The target is an HTH cro/C1-type domain-containing protein from Gammaproteobacteria.

Target sequence: MEALTGGRLTLGETIQAIRQCDEIKQSDFAKKLGVSKSYLCDLEKNRKEVSLKKAVEFAKILEYSEEFFVQLALEDMFERQGLHFELKVSKAA

Starting nanobody, numbered sequentially along its chain: QVQLQESGGGLVQAGGSLRLTCALSERRQRPFAMGWFRQPPGKEREFVASLILFLRGPHYTDSVKGRFTISRDNAENTLYLQMNSLKTEDTAVYYCAAAKGYSVGSEEDYDYWGQGTQVTVSS

Modelled complex:
């Protein structure tokens, strides 16, 4: 049982988990997100960097927290620079 | 706004079993993680178990490993805690909690809380 010790999640891993939990084919999920199937494949494998605006858009479409998706995208950006920061994102009032 | 409602608590003899249920009411955002906490009499609320979507399997505090099982139904607004081989030290108010993200180790990681259900284990 190693669930909580697996390290941080990438945005791609999170999006893949949501797709798998909802049992949606990758092609149909790509249509739902407004992207190509090849884009979604790269995204899920963390081969594609996602802009903050796209992260917000995906969160809205999937009905998950925008702050959570933005936090994941930012942490992915930091990690690609070799920076290891713990981030907390809140929407402005 | 997410609302959580626990049920299934009660009085049970040591060695017995109970199944706790946590129902989510209508909400605008889906929680990414859910968990159970408990508050024994006269003690601080403590972590029991958590589940992050279908990632990395469930996590349990050491004292309940092998006896408690956290699960959720597919396509579900329902979280479960199956409690077997209950001991008197399991007596507590049990709380369901939900989180927007996947940080699940402490109370401050959770954004939504139920009101709790009493579990009393008698010898």
């Amino acid at each position: 049982m190693e669930a909580l010790t697996g390290g941080r999640l990438t945005l791609g891993e999170t999006i893949q988990a949501i797709r798998q939990c909802d049992e949606i084919k990758q092609s149909d999920f790509a249509k739902k997100l407004g992207v190509s199937k090849s884009y979604l494949c790269d995204l899920e494998k963390n081969r594609k960097e996602v802009s903050l605006k796209k992260a917000v858009e995906f969160a809205k479409i999937l009905e998950y927290s925008e702050e959570f998706f933005v936090q994941l995208a930012l942490e992915d950006m930091f990690e690609r620079q070799g920076l290891h920061f713990e981030l907390k994102v809140s929407k402005a009032a | 706004q997410v609302q959580l409602q626990e049920s299934g608590g009660g009085l049970v003899q040591a060695g017995g079993s109970l199944r706790l249920t946590c129902a989510l009411s209508e909400r605008r955002q889906r929680p990414f993680a859910m968990g159970w906490f408990r508050q024994p009499p006269g003690k601080e609320r403590e972590f029991v178990a958590s589940l992050i979507l279908f990632l990395r399997g469930p996590h349990y505090t050491d004292s309940v490993k092998g006896r408690f099982t956290i699960s959720r139904d597919n396509a579900e607004n329902t979280l479960y805690l199956q409690m077997n081989s209950l001991k008197t030290e399991d007596t507590a108010v049990y709380y369901c909690a939900a989180a927007k993200g996947y940080s699940v180790g402490s109370e401050e990681d959770y954004d939504y809380w139920g009101q709790g259900t009493q579990v009393t284990v008698s010898s």

Every structure and binding outcome here is a prediction, with no measured affinity behind it.

What happens when the nanobody's CDR3 takes Tyr102→Asp and Ser103→Arg?

Result: The pair is predicted to be advantageous and becomes the running best. Asp102 keeps the tyrosine's packing against target Leu9 and Phe68 but gives up its other contacts. Unlike the serine, Arg103 engages the target, forming a salt bridge with Glu75, lying against Glu86 and hydrogen-bonding to the Leu87 backbone. A long cation plausibly suits this acidic patch.

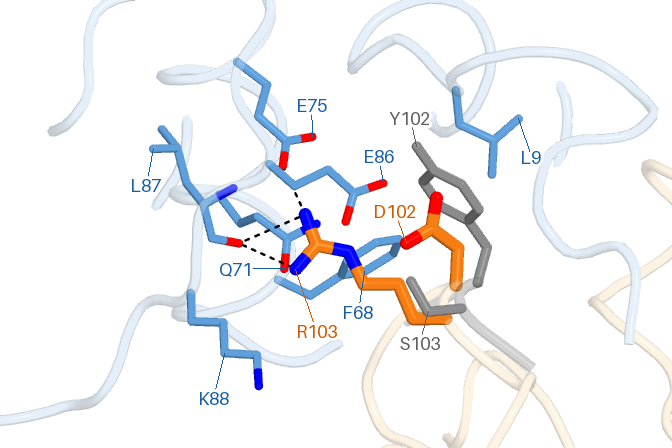
Tyr102→Asp and Ser103→Arg, with old side chains gray and new ones orange, beside target Phe68, Glu75 and Leu87 in blue. Throughout, dashed lines are the polar contacts of just the one model drawn; the text follows the consensus of the predictions, so the two can differ.

How does that design respond to Gln29→Arg in CDR1, Ser50→Phe in CDR2 and Gly101→Leu in CDR3?

Result: These mutations are predicted to be severely damaging. Gln29 had rested on target Tyr64 and Ser65, Gly101 had grazed target Phe68, and Ser50 had no lasting contact. Added bulk may be responsible, but the variant cannot be placed reliably enough to tell.

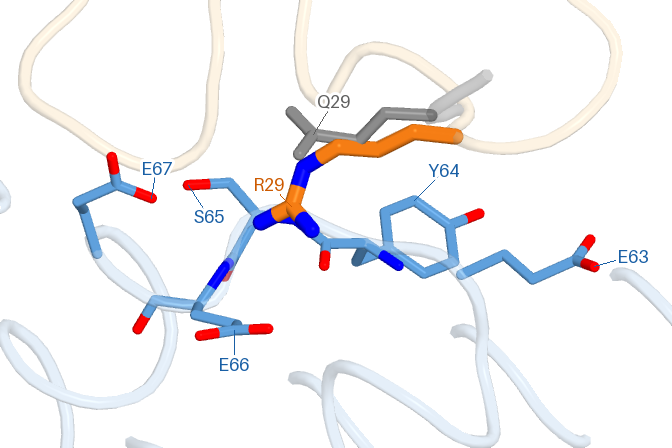
Gln29→Arg, superimposed on the earlier pose, near target Tyr64 and Ser65.

What if Arg56→Gly in CDR2 accompanies Arg103→Ser?

Result: This is predicted to be damaging, so the running best stands. Gly56 loses the hydrogen bond to target Gly7's backbone, and Ser103 lets go of target Glu75, Glu86 and Leu87. Either loss could matter.

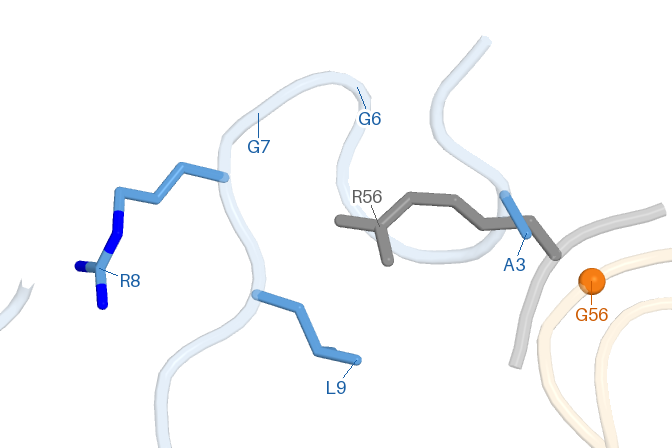
Arg56→Gly beside target Ala3, Gly6 and Gly7.

How do Phe32→Tyr in CDR1, Asp102→Gln and Arg103→Asn fare?

Result: Together they are predicted to be highly damaging. The binder shifts, and where Phe32 met target Leu9, Thr14, Tyr64 and Phe68, tyrosine retains only Phe68. Gln102 trades target Leu9 for Leu72, and Asn103 loses the salt bridge. The added hydroxyl at 32 may fit this largely nonpolar surface poorly.

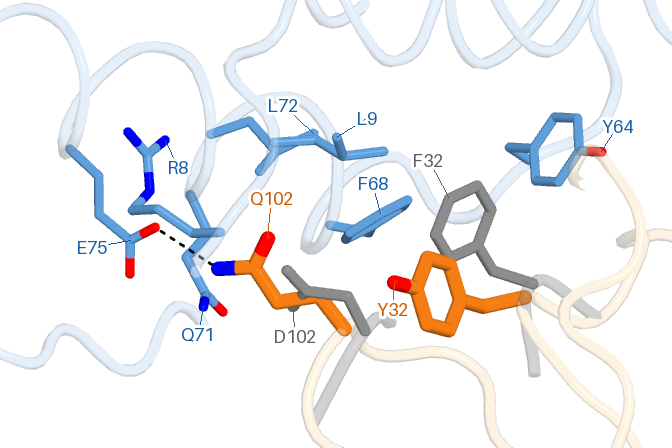
Asp102→Gln and Phe32→Tyr with target Leu9, Tyr64, Phe68 and Leu72.

What about Phe32→Ile, Arg56→Ile and, in CDR3, Val104→Glu?

Result: This set is also predicted to be strongly damaging. Ile32 holds target Tyr64 and Phe68 but loses Leu9 and Thr14, suggesting that a branched chain cannot span what the ring does. Ile56 drops the bond to target Gly7, while position 104 has no stable partner before or after.

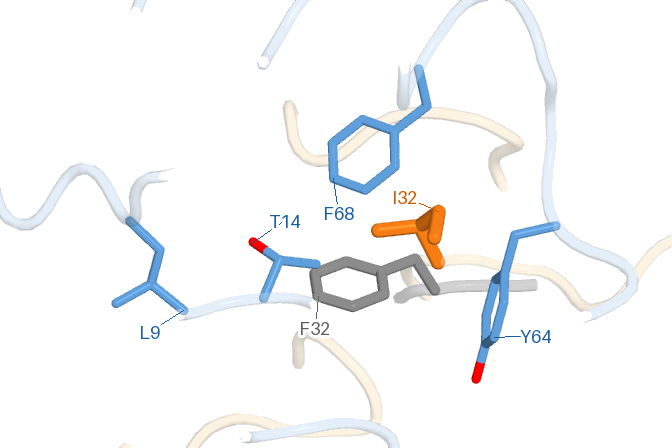
Phe32→Ile among target Leu9, Thr14, Tyr64 and Phe68.

Where do Gln29→Ser, Arg56→Gly and Asp102→Arg lead?

Result: The combination is predicted to be severely damaging. It alters residues that touched target Tyr64, Ser65, Gly7, Leu9 and Phe68, and reverses a charge beside the binder's Arg103. No trustworthy pose emerges, so the cause stays open.

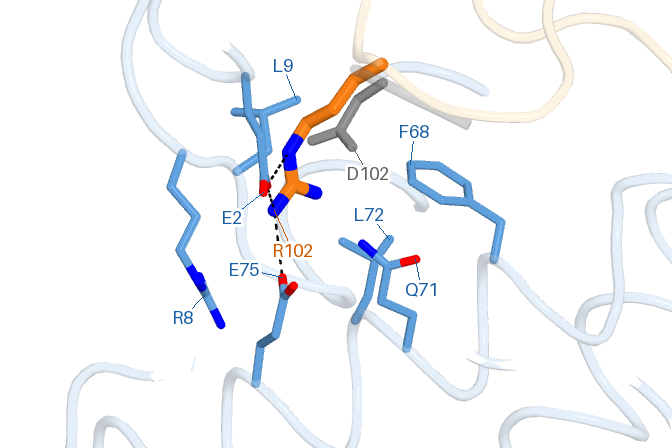
Asp102→Arg with target Arg8, Leu9, Phe68 and Glu75.

What follows from Arg30→Asn in CDR1, Phe32→Val and Arg103→Tyr?

Result: They are predicted to be damaging. Asn30 hydrogen-bonds to the target backbone at Leu62 and Glu63 but loses arginine's salt bridge to target Asp22. Val32 no longer reaches target Leu9 or Thr14, and Tyr103 offers target Glu75 a hydrogen bond in place of a salt bridge. New contacts, including binder Asp109 pairing with target Lys88, apparently do not compensate.

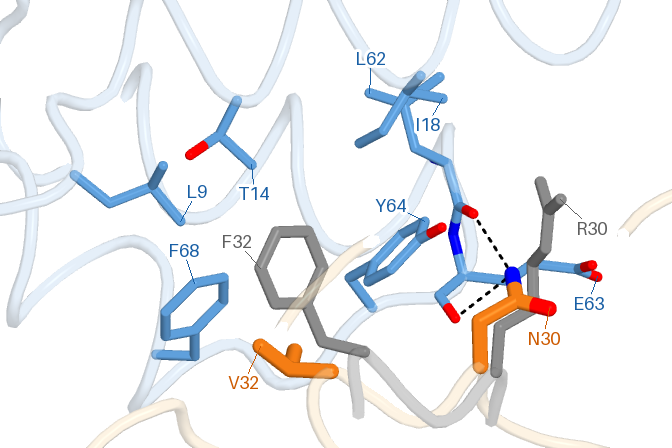
Arg30→Asn and Phe32→Val near target Leu62, Glu63, Tyr64 and Phe68.

What do Gln29→Ile and the CDR2 mutations Phe54→Pro and Arg56→Gly do?

Result: Predicted to be advantageous as a group, all three enter the running best. Ile29 keeps glutamine's contacts with target Tyr64 and Ser65. Position 54 moves from target Ala17 and Cys21 to Ala17 and Ile18, where a compact proline may fit the nonpolar helix face and steady the loop. Gly56 gives up the bond to target Gly7, which suggests that the earlier setback with Arg56→Gly and Arg103→Ser owed more to position 103.

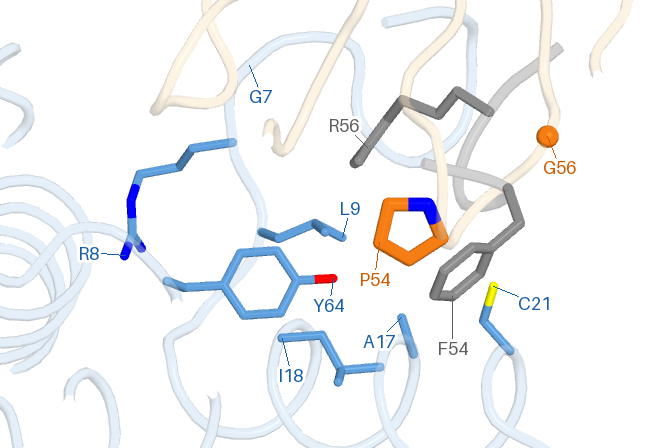
Phe54→Pro and Arg56→Gly beside target Gly7, Ala17, Ile18 and Cys21.

How does this running best take Lys100→Tyr, Asp102→Asn and Arg103→Ile, all in CDR3?

Result: The change is predicted to be highly damaging. The old residues engaged target Ser65, Phe68 and the patch around Glu75, whereas their replacements only skim the target in a shifted pose. The loop seems to lose its anchorage, and isoleucine cannot supply arginine's polar bonds.

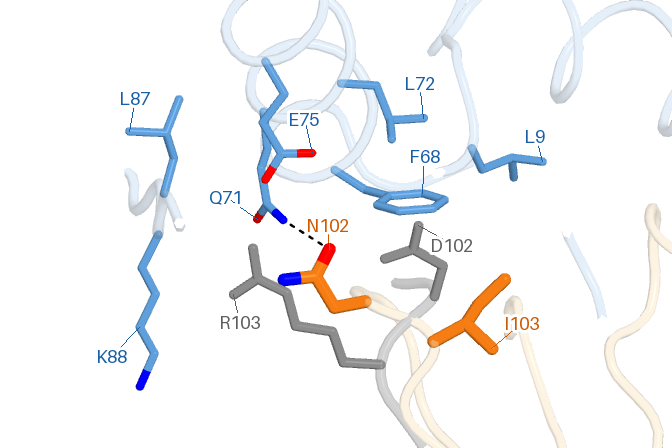
Arg103→Ile and Asp102→Asn with target Leu9, Phe68, Gln71 and Glu75.

And if CDR3 instead carries Gly101→Pro, Arg103→Tyr and Val104→Tyr?

Result: These too are predicted to be severely damaging. The charge that paired with target Glu75 is gone, and proline may restrict a backbone that needs glycine's freedom. Without a dependable pose, the new contacts are unknown.

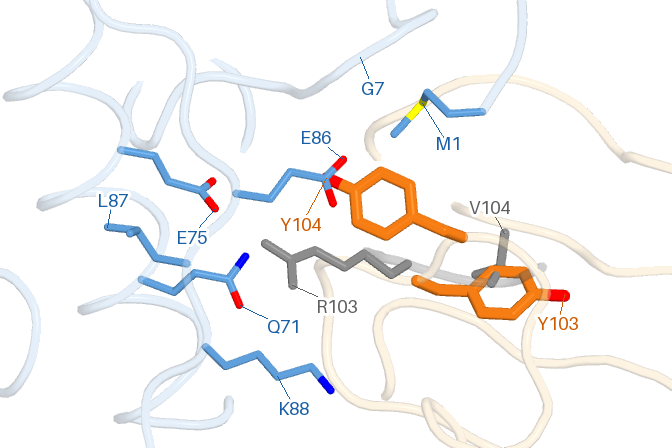
Arg103→Tyr and Val104→Tyr, overlaid on the earlier pose, near target Glu75, Glu86 and Leu87.

What comes of Arg30→Tyr with Pro54→Val?

Result: The pair is predicted to be strongly damaging. Arg30 had bonded with target Asp22, Glu63 and Tyr64, and Pro54 had sat against target Ala17 and Ile18. Neutral tyrosine cannot replace the salt bridge, a possible cause, though the variant's placement is uncertain.

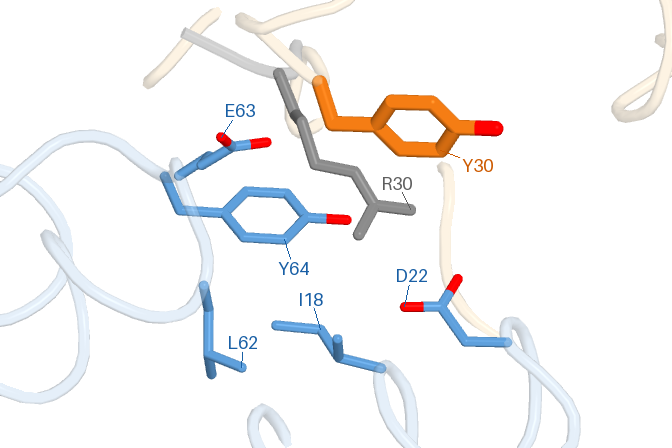
Arg30→Tyr, set onto the earlier pose, beside target Asp22, Glu63 and Tyr64.

How about Ile29→Met, Gly101→Phe and Arg103→Tyr?

Result: The running best stays, as these are predicted to be damaging. Phe101 spreads over target Glu67, Phe68 and Gln71, where glycine only brushed Phe68, and binder Lys100 gains a salt bridge to target Glu67. But Met29 loses target Tyr64 and Tyr103 disengages, losses that appear to outweigh the gains.

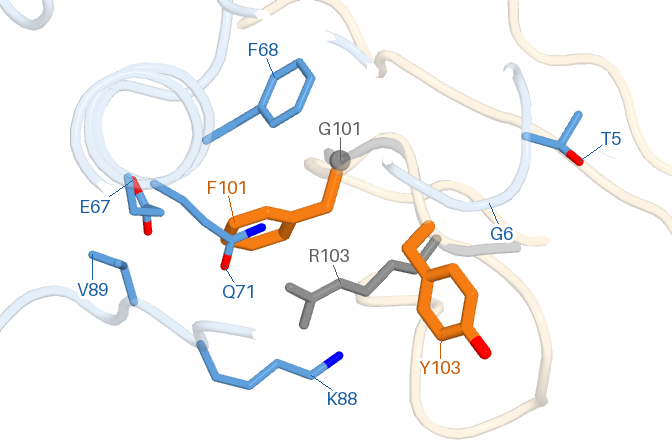
Arg103→Tyr and Gly101→Phe with target Glu67, Phe68 and Gln71.

What is the effect of Leu55→Thr and Gly57→Glu in CDR2 with Gly105→Leu in CDR3?

Result: The trio is predicted to be advantageous and is carried forward. Thr55 has only a light touch on target Leu9 and Ala17, where leucine packed, and positions 57 and 105 still make no lasting contact. Binder Asp102 gains a hydrogen bond to target Gln71 but sits near the like charge of Glu75. These contacts do not clearly explain the gain.

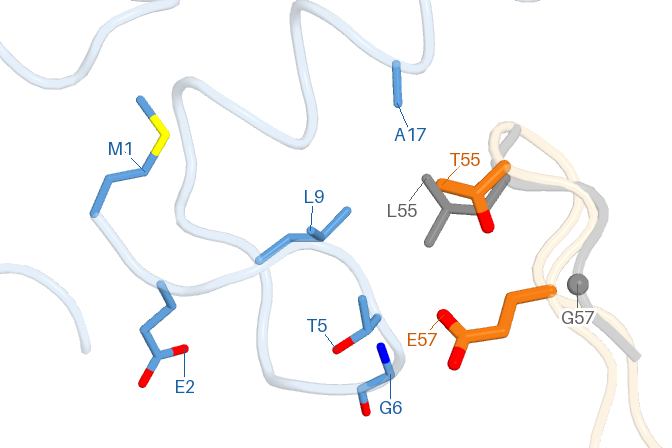
Leu55→Thr and Gly57→Glu near target Gly6, Leu9 and Ala17.

What happens with Arg28→Ala in CDR1 and Asp102→Asn?

Result: The pair is predicted to be tolerated, with essentially no change, and the running best is retained. Either residue at 28 just brushes target Glu63. Asn102 keeps the contact with target Phe68 and the hydrogen bond to Gln71 while removing the like charge near Glu75, so a negative charge at 102 seems unnecessary.

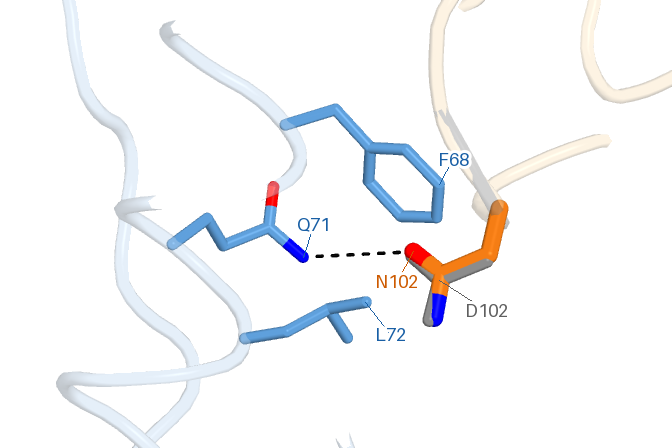
Asp102→Asn beside target Phe68, Gln71 and Leu72.

How does a design with Ile29→His, Lys100→Leu and Asp102→Tyr compare?

Result: Its mutations are predicted to be damaging. His29 and Leu100 keep their predecessors' partners. Tyr102 loses the bond to target Gln71 but lies against Arg8, Phe68 and Leu72 and hydrogen-bonds to Glu75. Broader contact brings no predicted benefit; the lost bond or lysine's missing charge may matter.

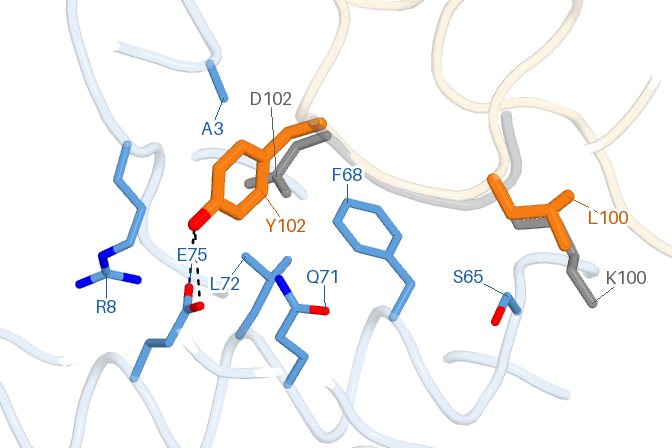
Asp102→Tyr and Lys100→Leu with target Ser65, Phe68, Gln71 and Glu75.

What if Asp102→Lys is paired with Arg103→His?

Result: This exchange is predicted to be damaging. Lys102 forms its own salt bridge with target Glu75 but loses the bond to Gln71, and His103 merely grazes target Gln71 and Glu86. A neighbouring cation apparently cannot stand in for Arg103, which also bonded to the target's Leu87 backbone.

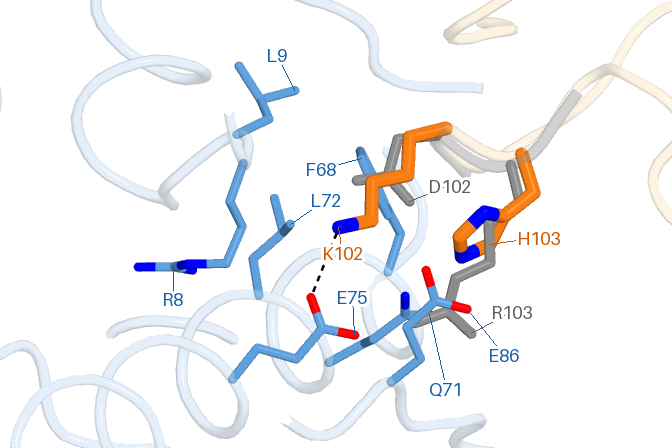
Asp102→Lys and Arg103→His near target Gln71, Glu75 and Glu86.

Where do Arg30→Lys, Pro54→Leu and Asp102→Asn leave the design?

Result: They are predicted to be damaging and are not kept. Although still positive, Lys30 loses the salt bridge to target Asp22 and the hydrogen bond to Tyr64. Leu54 adds target Cys21, while binder Phe32 slips off target Thr14 and Tyr64. Asn102 keeps its packing and hydrogen bond and was tolerated earlier, so positions 30 and 54 are likelier causes.

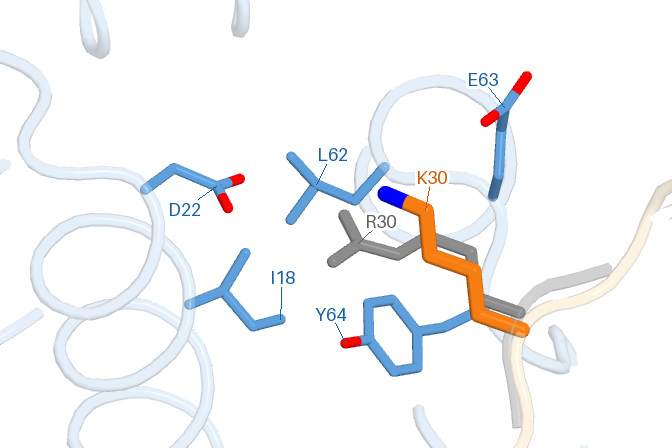
Arg30→Lys beside target Asp22, Glu63 and Tyr64.

The best design overall combines Gln29→Ile, Phe54→Pro, Leu55→Thr, Arg56→Gly, Gly57→Glu, Tyr102→Asp, Ser103→Arg and Gly105→Leu. Together these are predicted to be highly advantageous over the start, and the interface is modelled with confidence.

Its sequence: QVQLQESGGGLVQAGGSLRLTCALSERRIRPFAMGWFRQPPGKEREFVASLILPTGEPHYTDSVKGRFTISRDNAENTLYLQMNSLKTEDTAVYYCAAAKGDRVLSEEDYDYWGQGTQVTVSS

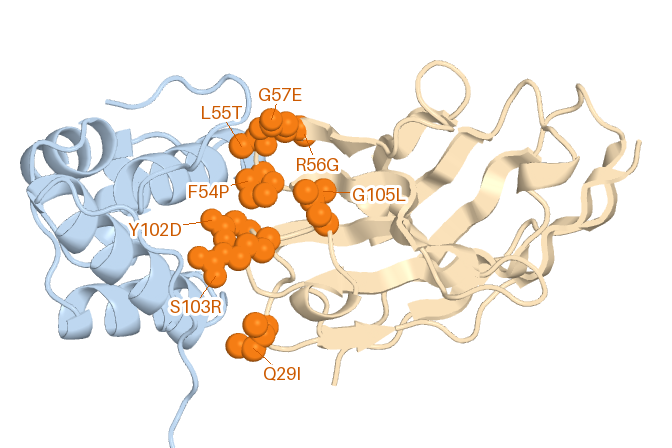
The whole final complex, with the target pale blue, the binder pale orange and side chains that differ from the start as orange spheres.

So what does this target want from a binder? The predictions favor arginine at binder positions 30 and 103, pairing with target Asp22 and Glu75 respectively and adding hydrogen bonds nearby. They favor phenylalanine at 32, against target Thr14, Tyr64 and Phe68. Every design that replaces one of these three fares worse, although no mutation is tested alone, so individual roles remain inferences.

Around that core, the predictions favor isoleucine at 29 against target Tyr64 and Ser65, a compact proline at 54 against target Ala17 and Ile18, and lysine at 100 beside target Ser65. At 102 they favor a short polar residue, aspartate or asparagine, that touches target Phe68 and hydrogen-bonds to Gln71. They disfavor designs that replace binder Gly101, put a longer side chain at 102, or trade either arginine's salt bridge for packing or neutral hydrogen bonds.